# Antibody substitutions against an Actinomycetes DUF6924 domain-containing protein

Target sequence: MTTLPSSPVLVRTWFGDDDAWAALAEEARTPSEDGFLAHLSLVDDRAFEGMDADALRAKQTAGPIVSFLADETTLTSAEHPVLAVWVLPRADGGFRPFRVLPAHLWSVENNINLANMDWADFTTSTGEDGVFRGF

Starting antibody Fv: VH: QVQLQQPGAELVKPGASVKLSCKASGYTSKNYVSNWVKQRPGQGLEWIGNINPLSGYTHYNEKFKNKATLTVDTSSSTAYMQLSSLTSDDSAVYYCANTYKYVDYWGQGTLVTVSA VL: DIVMTQAAPSVPVTPGESVSISCRSSKSLPPFPGYSYVYWFLQRPGQSPQLLIYRASTRFSGVPDRFSGSGSGTAFTLRISRVEAEDVGVYYCLQVNSLPVTFGAGTKLELK

A model of the two together, with the target as the first chain:
Amino acid sequence: MTTLPSSPVLVRTWFGDDDAWAALAEEARTPSEDGFLAHLSLVDDRAFEGMDADALRAKQTAGPIVSFLADETTLTSAEHPVLAVWVLPRADGGFRPFRVLPAHLWSVENNINLANMDWADFTTSTGEDGVFRGF
Amino acid sequence: QVQLQQPGAELVKPGASVKLSCKASGYTSKNYVSNWVKQRPGQGLEWIGNINPLSGYTHYNEKFKNKATLTVDTSSSTAYMQLSSLTSDDSAVYYCANTYKYVDYWGQGTLVTVSA
Amino acid sequence: DIVMTQAAPSVPVTPGESVSISCRSSKSLPPFPGYSYVYWFLQRPGQSPQLLIYRASTRFSGVPDRFSGSGSGTAFTLRISRVEAEDVGVYYCLQVNSLPVTFGAGTKLELK
């Protein structure tokens, strides 16, 4: 049985471009100008190919509040819009995922996992294309 | 009305462990994290760690990583902190505080006295 | 760790005066694209801390409007206009922008 870390994750789910993943991984490890960084375990394992948000939630039932997927949309788009997934179990069925640029992963991960902000603070701040590019 | 109930005091011997409780009532949802804070007599506040009451996910101040263990019982809305290998340096008031964005409620604190 | 420094350990005040309490962070806290998660608490003698100001400048529900917070970057201020006797106690700042959560050492407001 393949398991994920109990920490916040960025899981690679599409394996069509290794250079795109390497670029994203470098972006995800780069702190912001003020030194803030998302605390992510980067997962590059073909066992998770095609994993969607529901599958991620099923594997992180006792972990963080938010984790992330790098899917085909992420890795074939120039901006690398990463999918943010609310993984904490909810009685109301959970929240709809949204896209976030790598430069802003720290803001989503830090503020959600510390309970500084909620999901709506980010989803009401996305562009018309549904991508969060900062406040 | 939101309330956090903590026992008032615990007297314990050096080398023992103690498990402190923080029972929440009056919440309509569990969108908060439970924080634990230490205050030695006449001194300031020191953050120990927090726990998400739904998932049990924890963050610890590195200083307390080997001293404190945070747990929750979601059926009773109670957070717990176990302090191990007690010494006189552990004598303090221990607060629980539940936070979510701009909502912040504190318990009245538990005075732990470690006495030979 | 982000150090929160309250340089003044105490501030004497006469009722009716206005006073400011300062807090500085060792790292610039982002005013953009997020918030500076700086909180101000009052701890009266024998009581648990109570929240006054969150996100540097927003008053918590039920807190009198004579309390206000301001600041950005590394410098944050709690202002109390027309101090009342019930305002005595120790004022703490803290940050929740980065783990671990850290508190200032406190500033005691004392009546002259």
């Amino acid at each position: 049985m393949t398991t994920l870390p109990s920490s916040p994750v960025l899981v690679r789910t599409w394996f069509g471009d290794d250079d795109a993943w390497a670029a994203l991984a470098e972006e995800a490890r780069t702190p912001s100008e003020d030194g803030f960084l998302a605390h992510l375990s980067l997962v590059d394992d073909r066992a998770f190919e095609g994993m969607d948000a529901d599958a991620l939630r099923a594997k992180q039932t006792a972990g963080p509040i938010v984790s992330f997927l790098a899917d085909e949309t992420t890795l074939t788009s120039a901006e690398h819009p990463v999918l943010a997934v609310w993984v904490l179990p909810r009685a109301d069925g959970g929240f709809r995922p949204f896209r976030v640029l790598p430069a802003h992963l720290w803001s989503v991960e830090n503020n959600i996992n510390l309970a500084n902000m909620d999901w709506a603070d980010f989803t009401t701040s996305t562009g018309e294309d549904g991508v969060f590019r900062g406040f | 009305q939101v309330q956090l109930q903590q026992p008032g005091a615990e007297l314990v011997k050096p080398g023992a462990s103690v498990k402190l409780s923080c029972k929440a009532s009056g919440y309509t949802s569990k969108n908060y994290v439970s924080n634990w804070v230490k205050q030695r007599p006449g001194q300031g506040l020191e953050w120990i760690g927090n726990i998400n009451p739904l998932s049990g996910y924890t963050h610890y101040n590195e200083k307390f990583k080997n001293k404190a263990t945070l747990t929750v019982d979601t059926s009773s809305s109670t957070a717990y902190m176990q302090l191990s290998s007690l010494t006189s340096d552990d004598s303090a008031v221990y607060y629980c505080a539940n936070t979510y964005k701009y909502v912040d409620y504190w318990g009245q604190g538990t005075l732990v006295t470690v006495s030979a | 760790d982000i150090v929160m420094t309250q340089a003044a350990p105490s501030v004497p005040v006469t009722p009716g005066e206005s006073v400011s309490i300062s807090c500085r962070s060792s790292k610039s806290l982002p005013p953009f694209p997020g918030y500076s998660y700086v909180y101000w608490f009052l701890q009266r003698p024998g009581q648990s801390p109570q929240l006054l100001i969150y996100r540097a400048s927003t008053r918590f529900s039920g807190v009198p409007d004579r309390f206000s917070g301001s600041g950005s970057g590394t410098a944050f201020t709690l202002r109390i206009s027309r101090v009342e006797a019930e305002d005595v106690g120790v004022y703490y700042c803290l940050q929740v922008n980065s783990l671990p959560v850290t508190f200032g050492a406190g500033t005691k407001l004392e009546l002259k």

The starting design bound, in the model, around target residues N113 to D121, with its light chain (LC) also reaching F36, W106 and F135, and its heavy chain (HC) reaching P8, G63, P64 and L88. Antibody residues carry a chain label; unlabelled residues are the target's. Numbering is sequential along each chain. All structures and binding effects here were computed, not measured.

## 1. LC F32V + LC Y37F

LC F32 had no consistent target contact, while LC Y37 lay against N116 and M117. The mutant scored far above the start and became the working design. LC V32 reached F135, and LC F37 added N111 to the old contacts. Better nonpolar packing probably helped, though neither substitution was tested alone.

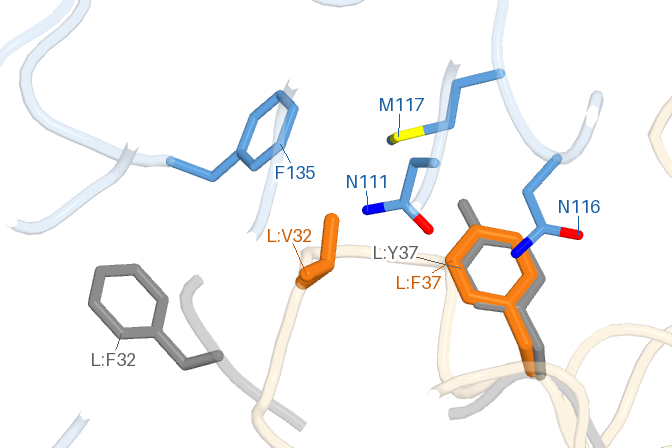
LC F32V + LC Y37F, with old side chains gray, new ones orange, and target N111, N116, M117 and F135 blue. In every panel, a dashed line is a polar contact in that particular model; the text goes by what most predictions agree on, which may be fewer bonds.

## 2. HC T99H + LC P33K

HC T99 only grazed L114 and A115, and LC P33 rested on F135. The pair was predicted to improve binding and was kept. HC H99 met A115 and hydrogen-bonded to N116, while LC K33 added M117 and a salt bridge to D121. Either new polar interaction could have contributed. Elsewhere, HC K101 gained M117, and LC P30 exchanged W106 for D34.

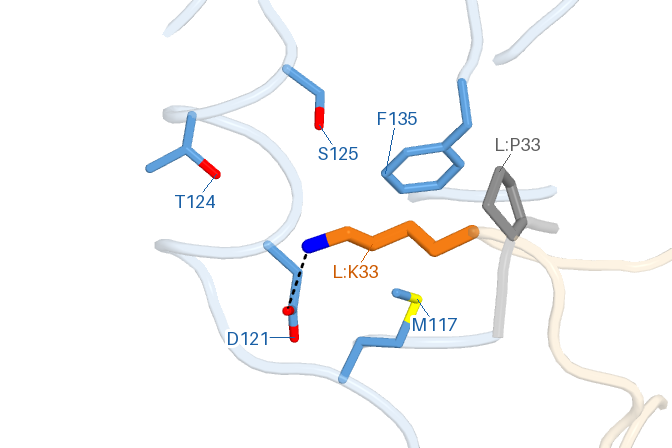
LC P33K with target M117, D121 and F135.

## 3. LC S98E + LC V101L

LC S98 touched F36, and LC V101 had no regular partner. These substitutions were predicted to be advantageous and were carried forward. LC E98 still touched F36 and LC L101 merely brushed L114, so the contacts did not explain the gain.

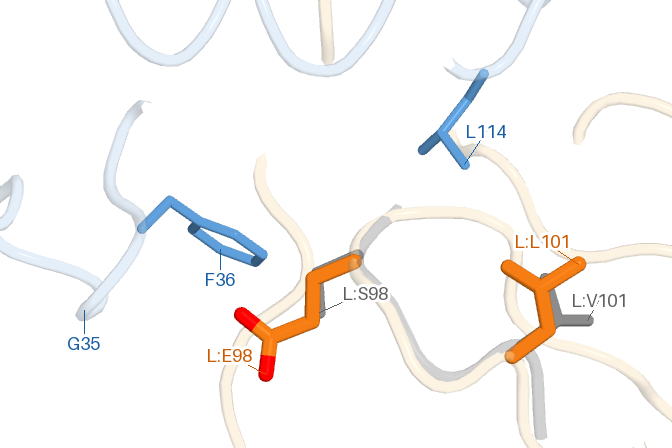
LC S98E + LC V101L with target G35, F36 and L114.

## 4. LC V32L + LC N97L + LC L99V

LC V32 contacted M117 and F135, LC N97 met F36, and LC L99 met L114. Predicted to strengthen binding, this mutant became the working design. Both new leucines reached W106, and LC L97 made a backbone hydrogen bond to N110. LC V99 kept L114, while HC Y57 gained N113 and HC H59 gained N113 and L114. Fuller burial of the target's aromatic patch was a plausible reason.

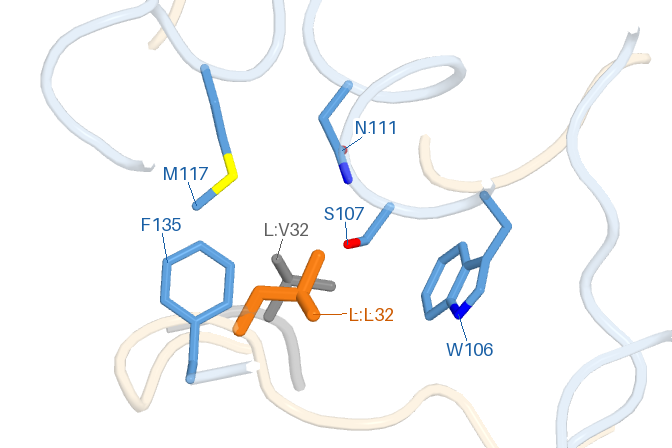
LC V32L with target W106, M117 and F135.

## 5. LC S28R + LC L29A

Both original residues skimmed F36, and LC S28 also skimmed D34. The mutant scored about level with the working design and was not adopted. LC R28 formed a salt bridge with D34, but LC A29 made no lasting contact. Losses elsewhere, including LC P30 with D34 and LC L32 with M117, may have offset the new charge pair.

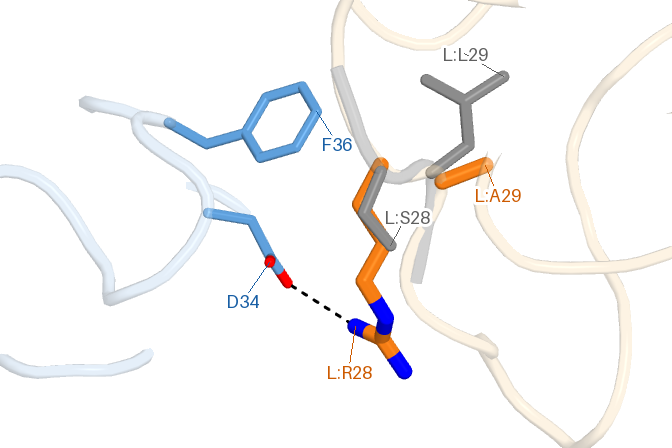
LC S28R + LC L29A with target D34 and F36.

## 6. LC L32I + LC F37N

LC L32 sat against W106, M117 and F135, and LC F37 against N116 and M117. The change was predicted to impair binding and was dropped. LC I32 lost W106, while LC N37 traded the ring's packing for a hydrogen bond to N111. That bond apparently could not repay the lost nonpolar contact.

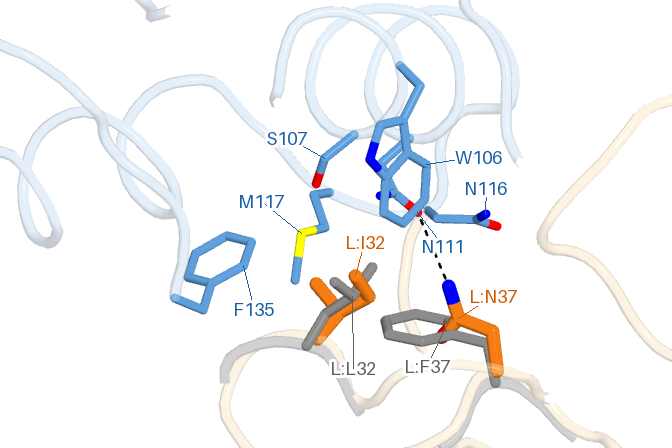
LC L32I + LC F37N with target W106, N111, N116 and M117.

## 7. HC Y100F + LC V96L + LC E98L

HC Y100 hydrogen-bonded to D118, the LC V96 backbone bonded to N116, and LC E98 touched F36. The mutant scored below the working design and was set aside. Both LC positions kept their contacts, but HC F100, lacking the hydroxyl, only leaned on D118. LC I2 and LC K27 also left F36, and LC K27 lost its bond to G35. Any of these losses could have mattered.

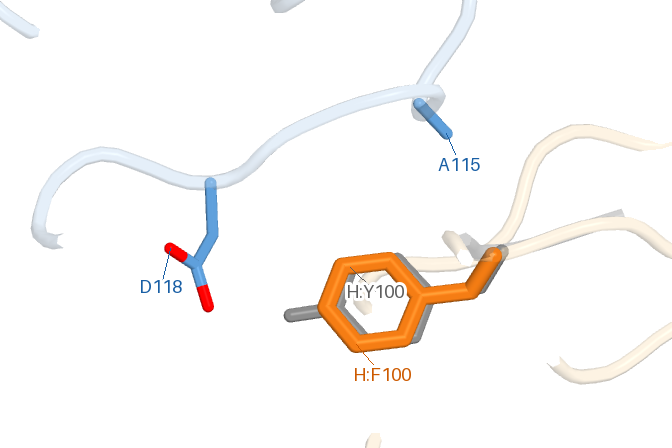
HC Y100F with target A115 and D118.

## 8. LC L32F + LC F37W

LC L32 spanned W106, M117 and F135, while LC F37 covered N116 and M117. Enlarging both was predicted to weaken binding, so the working design stood. The new rings kept those partners, and LC F32 added S107. However, HC Y57 lost N113, HC H59 lost L114, and LC R55 lost its bond to N116, suggesting that the extra bulk shifted the wider interface.

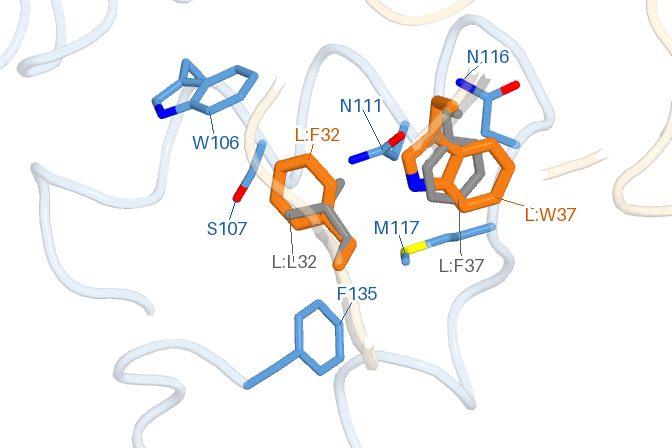
LC L32F + LC F37W with target W106, S107, N116 and M117.

## 9. HC S55Q + HC Y57I

HC S55 lightly touched A62, G63, I65 and L88, and HC Y57 lay across P8, G63, P64 and N113. The pair was predicted to be damaging and was discarded. HC Q55 settled against L88, but HC I57 missed P8, and HC N52 lost I65. The broad tyrosine ring probably covered this surface better than isoleucine.

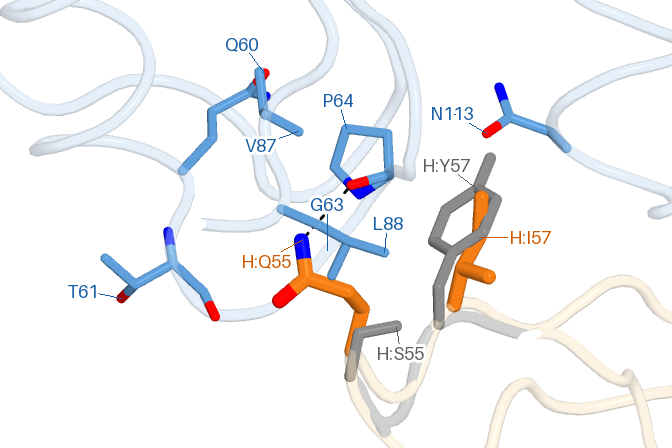
HC S55Q + HC Y57I with target G63, P64, L88 and N113.

## 10. HC H59A + LC K33V

HC H59 contacted N113 and L114, while LC K33 lay along M117 and F135 and paired with D121. The mutant scored far below the working design and was rejected. HC A59 had no persistent contact, and LC V33 kept the nonpolar partners but lost D121. The missing histidine packing, the missing salt bridge, or both could have been responsible.

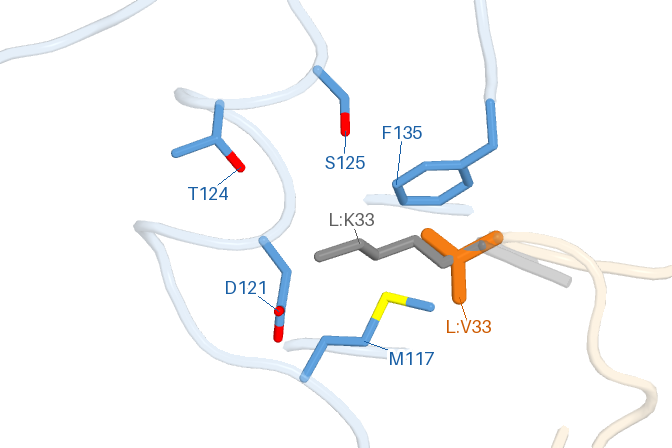
LC K33V with target M117, D121 and F135.

## 11. HC N52H + LC K33G

HC N52 touched I65, and LC K33 engaged M117, D121 and F135. The substitutions were predicted to be tolerated, with no gain, and were not kept. HC H52 added L88, while LC G33 retained only a glancing contact with F135. The lysine's salt bridge thus seemed dispensable here, pointing toward HC H59A in mutant 10, although HC H52 may have compensated or valine may have carried its own cost.

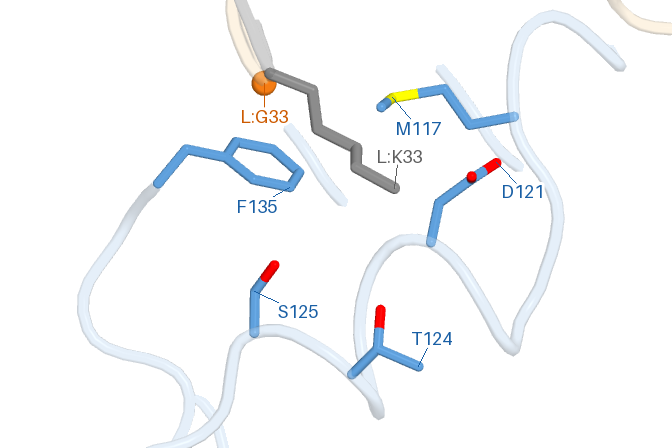
LC K33G with target M117, D121 and F135.

## 12. HC L54Q + LC L32N

HC L54 rested on L88, and LC L32 on W106, M117 and F135. Predicted binding was essentially unchanged, and the working design stayed. HC Q54 kept L88. LC N32 lost M117 but hydrogen-bonded to S107 and N111, so polar bonds at the patch's edge may have replaced some hydrophobic packing.

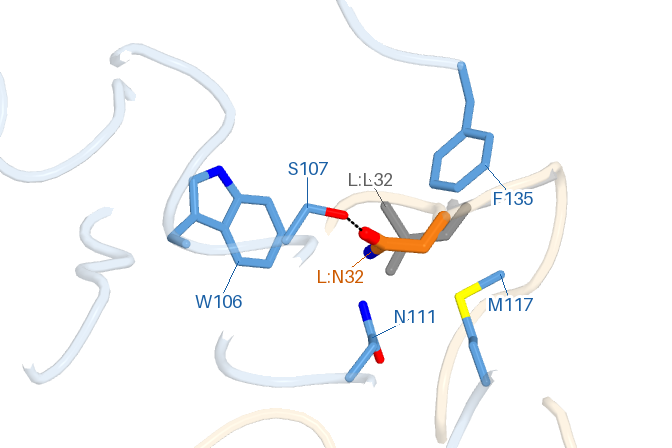
LC L32N with target W106, S107, N111 and F135.

## 13. HC L54F + HC S55N

HC L54 contacted L88, and HC S55 loosely bordered A62, G63, I65 and L88. This mutant scored on a par with the working design and was not retained. HC N55 met L88 and hydrogen-bonded to the G63 and P64 backbone. HC F54 scarcely reached L88, however, and HC N52 lost I65, so gains and losses probably cancelled.

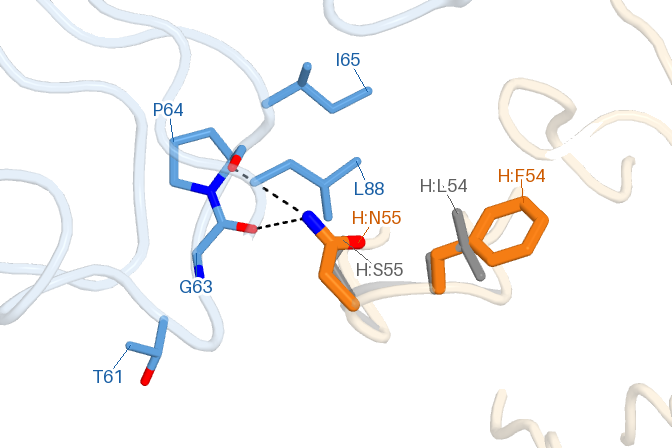
HC L54F + HC S55N with target G63, P64, I65 and L88.

## 14. LC P30K + LC R55K

LC P30 nestled against D34, F36 and W106, and LC R55 hydrogen-bonded to the N116 backbone. The two lysines were predicted to impair binding and were dropped. LC K30 only grazed D34, and LC K55 had no stable partner. Lysine seemed to reproduce neither proline's compact fit nor arginine's hydrogen bonding.

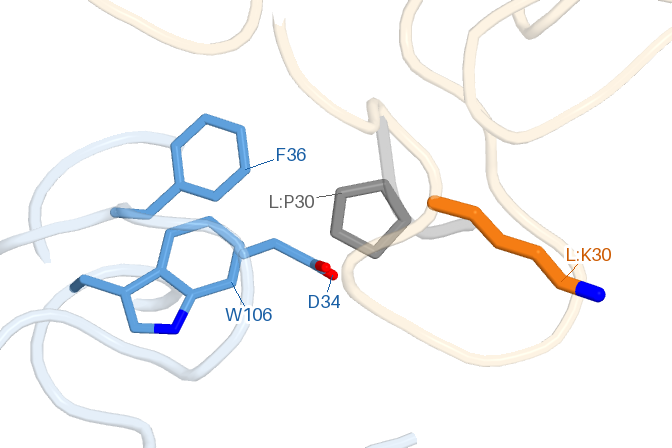
LC P30K with target D34, F36 and W106.

## 15. HC H59Y + LC R55N

HC H59 lay against N113 and L114, and LC R55 bonded to the N116 backbone. The mutant scored below the working design, which was retained. HC Y59 kept both contacts and added a hydrogen bond to E109, but LC N55 fell out of contact. HC Y57 also lost N113, and LC L32 lost M117. Together these losses likely outweighed the new bond.

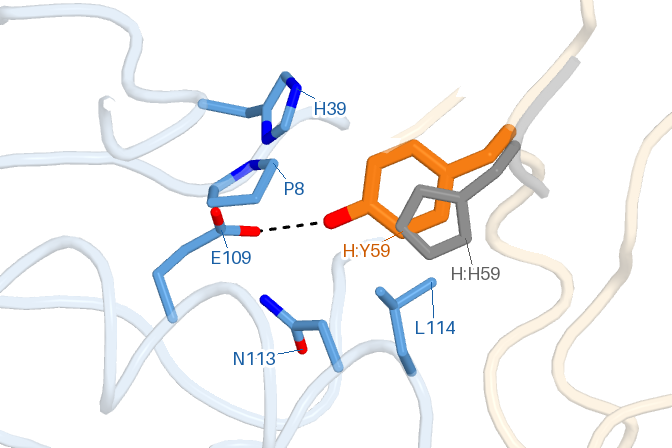
HC H59Y with target E109, N113 and L114.

## The resulting design and what the predictions favored

Mutant 4 was the best overall, scoring far above the start with a confidently predicted interface. It carried HC T99H and LC F32L + P33K + Y37F + N97L + S98E + L99V + V101L.

Final sequence: VH: QVQLQQPGAELVKPGASVKLSCKASGYTSKNYVSNWVKQRPGQGLEWIGNINPLSGYTHYNEKFKNKATLTVDTSSSTAYMQLSSLTSDDSAVYYCANHYKYVDYWGQGTLVTVSA VL: DIVMTQAAPSVPVTPGESVSISCRSSKSLPPLKGYSFVYWFLQRPGQSPQLLIYRASTRFSGVPDRFSGSGSGTAFTLRISRVEAEDVGVYYCLQVLEVPLTFGAGTKLELK

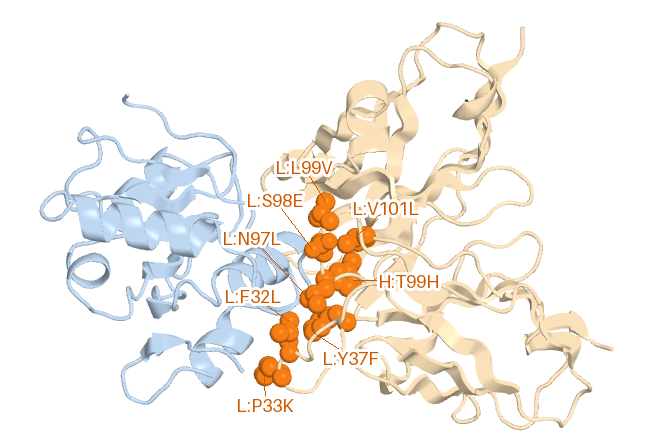
The final complex, with the target pale blue, the binder pale orange, and side chains changed from the start as orange spheres.

The predictions favored nonpolar cover over F36, W106, M117 and F135, supplied by LC P30, LC L32, LC F37 and LC L97. Along A115 to D121 they favored polar partners: hydrogen bonds from HC H99, HC Y100, LC R55 and the LC V96 backbone, and salt bridges from HC K101. The rings of HC Y57 and HC H59 covered P8, P64, N113 and L114.

There appeared to be latitude at HC 52, 54 and 55, and for LC N32 or LC G33, but extra polar bonds did not assure a gain. The predictions argued against enlarging LC 32 and 37 together, removing the rings at LC 30, LC 37, HC 57 or HC 59, and replacing LC R55. Every mutant combined substitutions, so these preferences for individual positions remain inferences.